# Tuning a minibinder against a Rhododendron EVE domain protein

The starting design is a 93-residue helical minibinder that rests its second helix against an EVE domain-containing protein from Rhododendron. Nothing here is tested in the lab: all structures and effects on binding are model predictions.

Target sequence: MGREKQYWLLKTEPGEWSWEDQSANGGLSKWDGVRNKQAQKNLKTMRVGDLCFFYHSGPKLRCVVGVVSVIREWYLDDGDDGGAVDVRAVGEMRRAVDLKEMKGDEGLKGFVLFRQPRLSVVPVGEGLWGRICELGGGFGGDGGGEEEEG

Starting design: SSSFRGMSREEVFELGQEDAEELREELVRRYGVKDTPEDRARDMKRFIREAKRFLKEVEEEEPGADPEEVRRRLREKGREMLEEIMEERRRRQ

A model of the two together, with the target as the first chain:
């Protein structure tokens, strides 16, 4: 049987790399600078087509704001401290889902994000993925929202 | 909110990004290097990270600075960075 699509959450400080930055320039980026050992193991598990929440981990606001897809699996460039994947922006959450809201949701009980605040590459179970998307009203390009006709 | 005299940090950043994109295209042609969409994304991400760091530092250390001067300084940093990138890429090709 083929591998089922996996889901993740990627943390970024928006003052260094924001959703707006990711969405610009064709939506492509190398997801590098991941130093935590467990986060590196998680990156190595990713496959092309996996989806990741784009999570702003700023001091004032911590929230899921968008979705990227994995477009290049784990690799290590010369001179890099750790490996990276490449991602492409898929779409913005129709409503940002903040950490406080997620912590208060019974459907998200046990989510690794809550227990491991220093983990920057977080596995997201399919059920948790779906629940977070419900809280945010989906994201652009998911096929579930009403799009402007043009 | 005014990071600099009459312009926000975000506005100066946007202009600097446009400057860097133009310069990058010029340098790709001048150095005769391979230029894939992945190369462009890498080059611009390195610039964006450096630009944000630089502008935050200037905002903190030089509040009310002249945005044209800040943009000029950012352009100089971008040129140095992009020339290094193109030099390295040329050596590998």

Along that helix, binder A41 lies against target L28, while K45 and I48 both lean on target W17. Binder R49 and K52 form salt bridges with target D32 and D21, respectively, and binder R42 sits near the like charges of target K30 and R72.

Each round mutates the best binder so far, called the incumbent, and compares the variant with it.

## Round 1

Q: Binder K45 packs against target W17 and S29 and hydrogen-bonds to the K30 backbone, while binder R49 pairs with target D32. Is K45L/R49K predicted to out-bind the incumbent?

A: No, it is predicted to fall far short, and no reliable pose emerges. Leucine's side chain cannot hydrogen-bond, and lysine has less reach than arginine. Either change could be responsible.

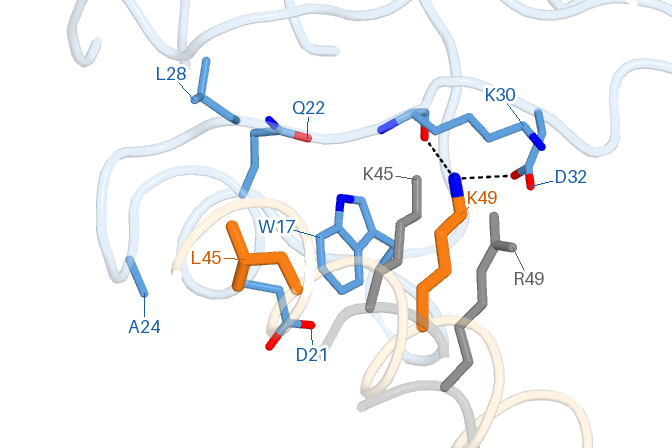
K45L/R49K near target W17, K30 and D32, with old side chains gray, new ones orange and target residues blue. The close-ups each come from a single predicted structure, whose polar contacts are dashed; a bond that most other predictions lack is treated as absent in the text.

## Round 2

Q: Binder I48 rests against target W17. How does predicted affinity change with I48K?

A: It falls steeply, and the model cannot place the binder with confidence. Tryptophan's broad ring probably favors a compact hydrophobic partner over a flexible, charged one.

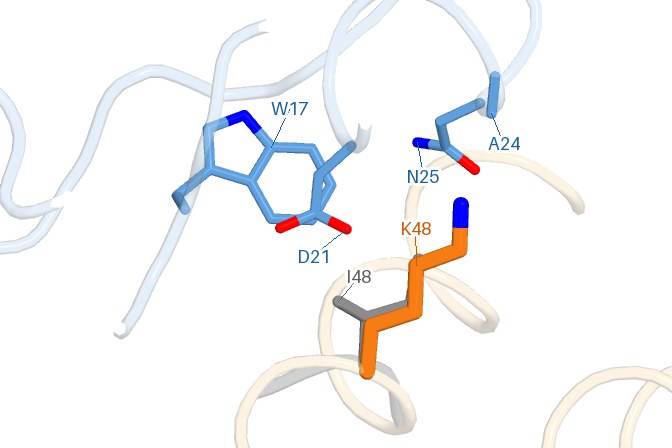
I48K with target W17, D21, A24 and N25.

## Round 3

Q: Binder K52 hydrogen-bonds to the backbone of target P14, lies along E16 and forms a salt bridge with D21. Could K52I boost predicted binding?

A: No, it is predicted to reduce binding greatly, leaving no dependable pose. Isoleucine offers neither a charge nor a side-chain hydrogen-bond donor, which this acidic patch appears to need.

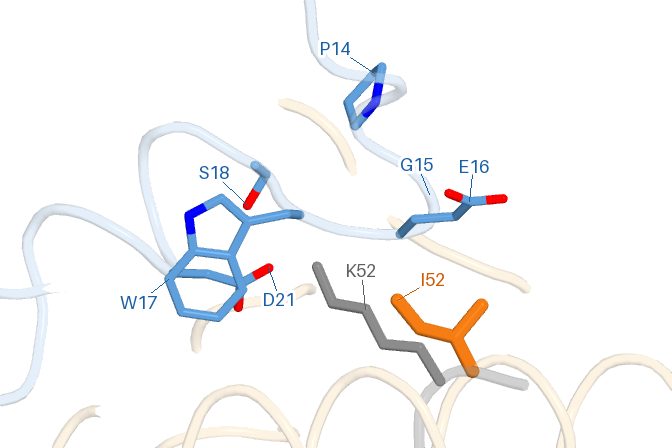
K52I overlaid on the incumbent's pose, near target P14, E16 and D21.

## Round 4

Q: Binder K45 reaches past target W17 and S29 to the K30 backbone. Is K45T good or bad news for predicted binding?

A: Bad news: predicted binding suffers. Threonine keeps the contact with target W17 and hydrogen-bonds to N25, but loses S29 and K30, probably because it is too short. A new salt bridge between binder R92 and target D78 does not make up the difference.

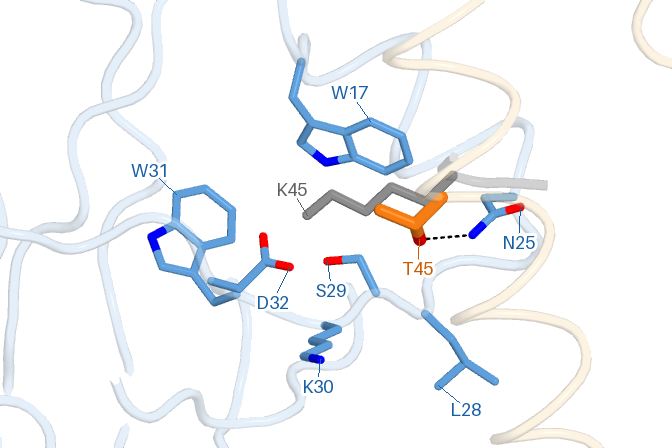
K45T with target W17, N25, S29 and K30.

## Round 5

Q: Binder E38 and D39, on helix 2, have no lasting contact with the target. Is E38F/D39E expected to out-bind the incumbent?

A: Yes, it is predicted to, and it becomes the incumbent. F38 packs against target L28, S29 and D86, E39 stays out of contact, and binder R42 gains a salt bridge with target D77. The ring's added packing is a plausible cause, but the mutations arrive together, so neither can claim the credit.

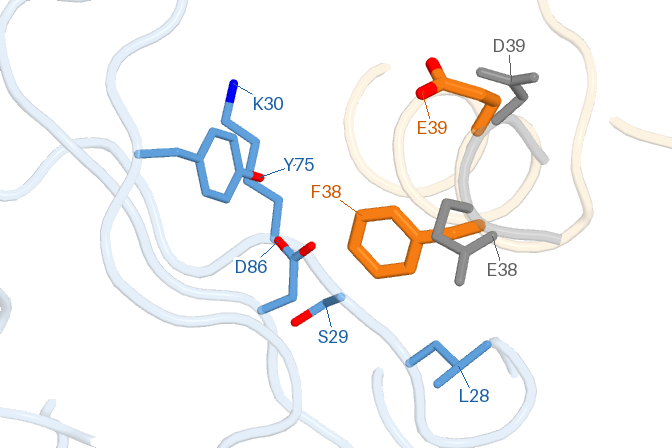
E38F/D39E near target L28, S29 and D86.

## Round 6

Q: Binder I48 meets target W17 from within helix 2. What does I48P do to predicted affinity?

A: It drops sharply, with no trustworthy pose. Proline lacks the backbone NH that a helix uses for hydrogen bonding, so it may distort the helix as well as remove isoleucine's packing.

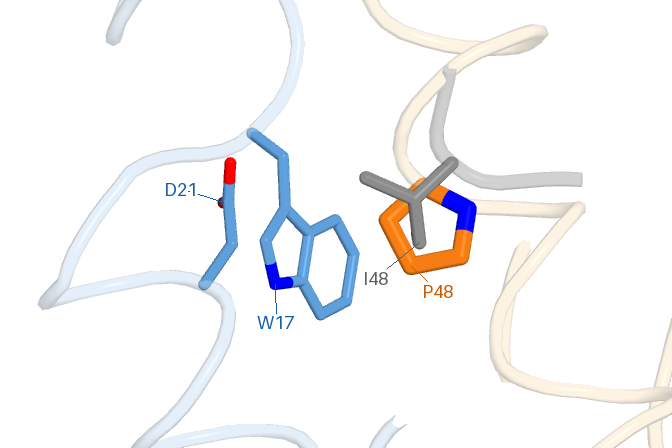
I48P overlaid on the incumbent's pose, beside target W17 and D21.

## Round 7

Q: Binder K45 touches target W17 and S29 and donates a hydrogen bond to the K30 backbone. Could K45R strengthen modelled binding?

A: No, it is expected to weaken binding severely, and the binder finds no settled position. Arginine keeps the charge but ends in a broad, flat group. Taken with the leucine and threonine variants, this suggests the site needs lysine's particular length and small charged tip.

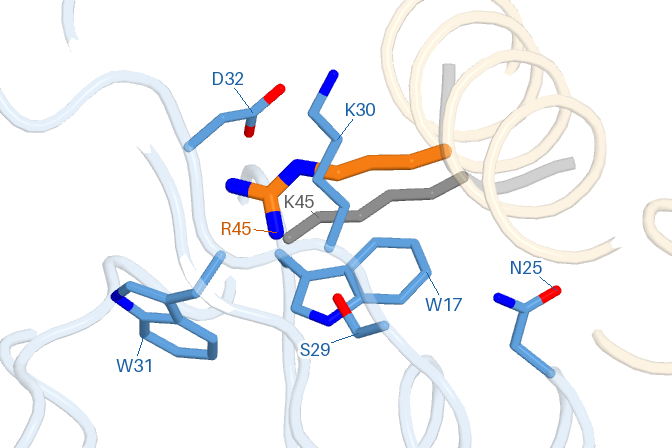
K45R with target W17, S29, K30 and D32.

## Round 8

Q: Binder F38 lies against target L28, S29 and D86. Does F38N help or hurt?

A: Predicted binding suffers badly, and no convincing pose remains. Small, polar asparagine may give up packing that this particular incumbent relies on, though one substitution cannot show that a ring is essential.

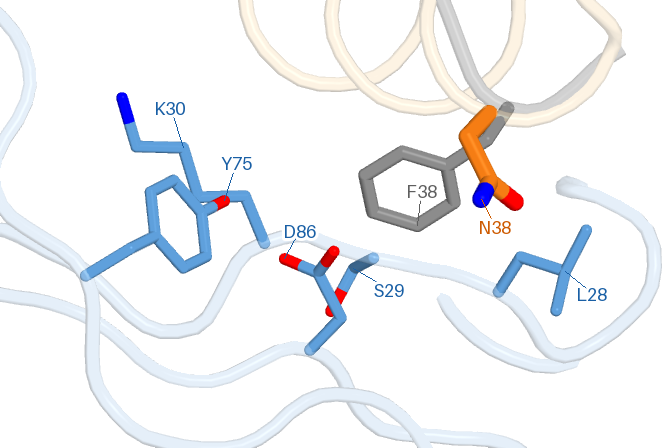
F38N overlaid on the incumbent's pose, near target L28, S29 and D86.

## Round 9

Q: Binder A41 sits against target L28, and its backbone hydrogen-bonds to target N25. Can A41L outdo the incumbent?

A: No, the prediction puts it far behind, without a credible pose. The helix approaches the target closely here, so there is probably no room for leucine.

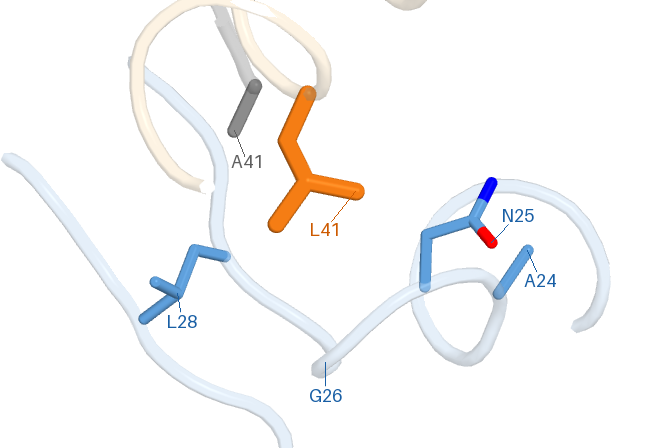
A41L with target A24, N25 and L28.

## Round 10

Q: Binder R42 pairs with target D77, but also presses on K30 and lies near R72, both positive like itself. How does predicted affinity respond to R42Y?

A: It rises, and the variant takes over as incumbent. Y42 packs against target K30 and D86 and hydrogen-bonds to D86. A neutral ring probably relieves the repulsion while adding a polar contact, outweighing the lost D77 bridge. On helix 3, binder R92 now pairs with target D78, although binder E88 also comes near that acid.

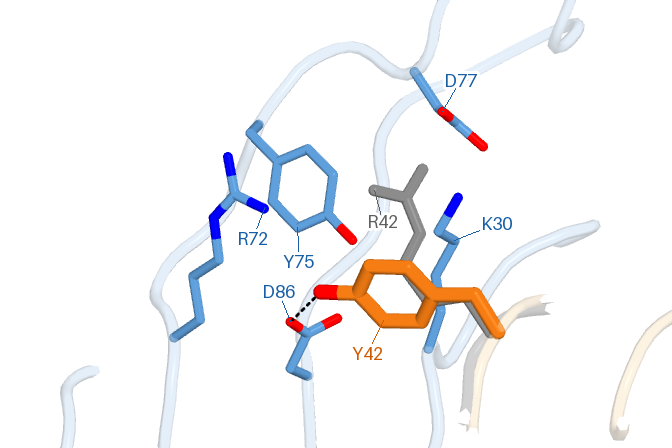
R42Y with target K30, R72, D77 and D86.

## Round 11

Q: Binder F13, on helix 1, grazes target D21, and binder E88 sits near the like-charged target D78. Could F13N/E88N improve predicted binding?

A: No, computed binding weakens by a wide margin. N13 brushes target A24, and N88 has no lasting contact. Binder R9 gains a salt bridge with target D21, but the bridge from binder R92 to target D78 disappears. That loss may matter, or F13 may support the binder's own fold; the two mutations cannot be separated.

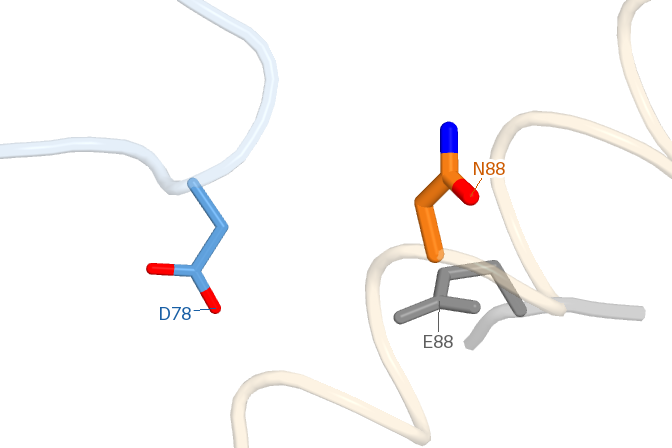
E88N, one mutation of the pair, with target D78.

## Round 12

Q: Binder A41 contacts target N25 and L28, and binder R92 pairs with target D78. Is A41G/R92Y good or bad news?

A: Very bad news for predicted binding, and the pose becomes uncertain. Glycine removes a methyl group and tends to loosen helices, while tyrosine cannot form a salt bridge. Either or both could be to blame.

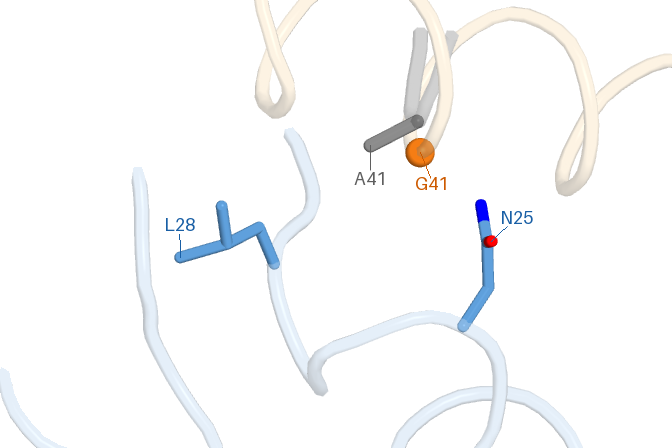
A41G, one mutation of the pair, with target N25 and L28.

## Round 13

Q: Binder K52 engages target E16, D21 and the P14 backbone. Can K52R out-bind the incumbent in the prediction?

A: No, it is predicted to trail by a long way. Arginine keeps the packing on target E16 and the salt bridge with D21, but loses the hydrogen bond to P14. Isoleucine cannot make that bond either, so it seems to matter beyond charge alone.

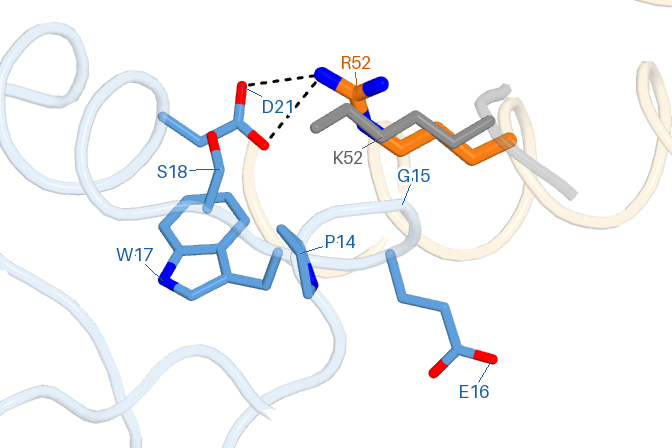
K52R with target P14, E16 and D21.

## Round 14

Q: Binder R92 forms a salt bridge with target D78. What happens to predicted affinity with R92W?

A: It falls heavily, with no reliable placement of the binder. A bulky, neutral ring is probably a poor partner for the aspartate, which is also consistent with the earlier tyrosine variant.

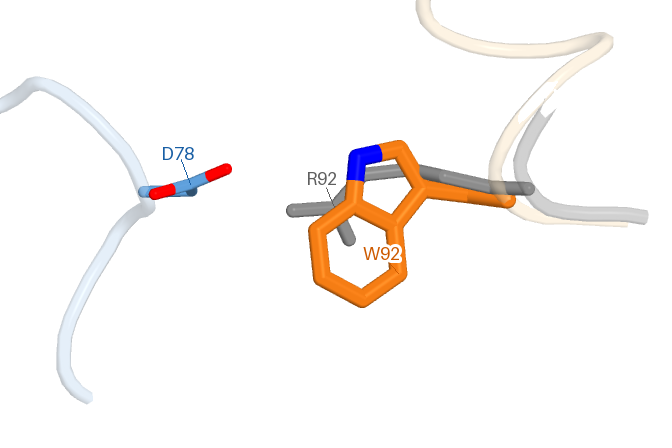
R92W overlaid on the incumbent's pose, beside target D78.

## Round 15

Q: In the present incumbent, binder F38 leans on target I71. Could F38S boost modelled binding?

A: No, predicted binding stays about level, so F38 is kept. Serine only skims target L28, and binder E88 no longer lies near target D78. The contrast with F38N may arise because binder Y42 now anchors this end of the helix, but both the substitution and the background differ, so the cause is uncertain.

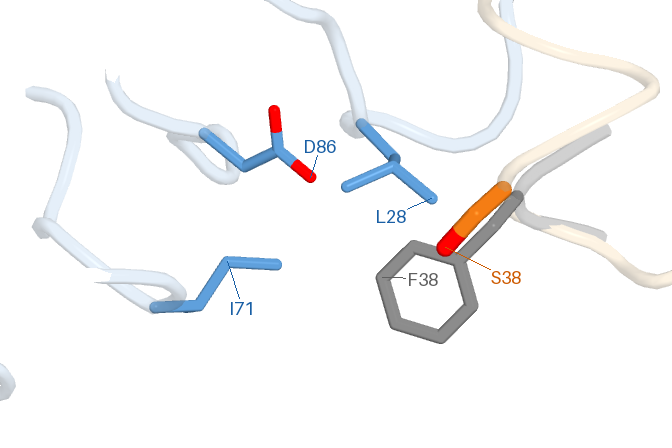
F38S with target L28, I71 and D86.

## Round 16

Q: Binder Q17, on helix 1, makes no lasting contact with the target. Does Q17K help or hurt?

A: It helps: predicted binding rises, and this variant becomes the incumbent. Binder K17 only grazes target A24, so the contacts do not explain the gain.

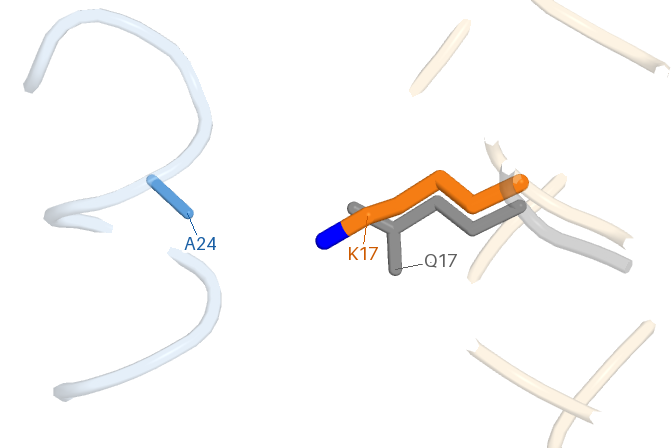
Q17K with target A24.

## What this target wants

The best design carries Q17K/E38F/D39E/R42Y. It is predicted to bind far better than the start, with a confidently modelled interface.

Final design: SSSFRGMSREEVFELGKEDAEELREELVRRYGVKDTPFERAYDMKRFIREAKRFLKEVEEEEPGADPEEVRRRLREKGREMLEEIMEERRRRQ

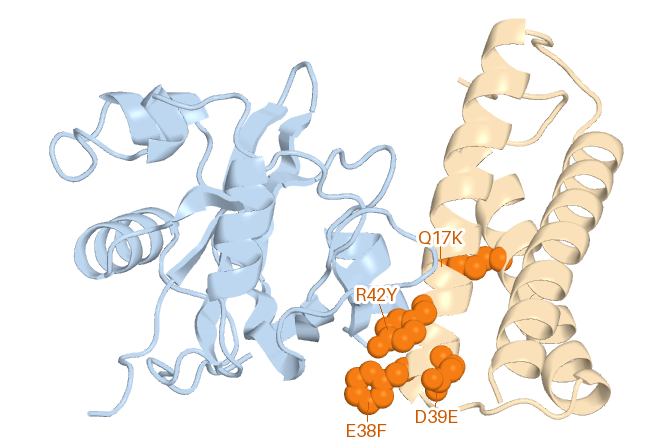
The final complex, with the target pale blue, the binder pale orange and side chains that differ from the start as orange spheres.

The predictions favor an interface carried by binder helix 2. They prefer lysine at 45 and 52, where it reaches the backbones of target K30 and P14, and hydrophobic isoleucine at 48 against target W17. Small alanine suits position 41 beside target L28. Tyrosine suits 42, where in the final model it packs on target K30 and D86 and hydrogen-bonds to R72 and D86.

Arginines at binder 49 and 92 pair with target D32 and D78, although R49 is never mutated alone. Phenylalanine at 38 adds packing but appears replaceable by serine in the design carrying Y42. Lysine at binder 17 is favored for unclear reasons.

The predictions argue against bulk at binder 41, positive charge at 42, lysine or proline at 48, and aromatic rings at 92. Even arginine is a poor substitute for the lysines at 45 and 52, where shape seems to count along with charge.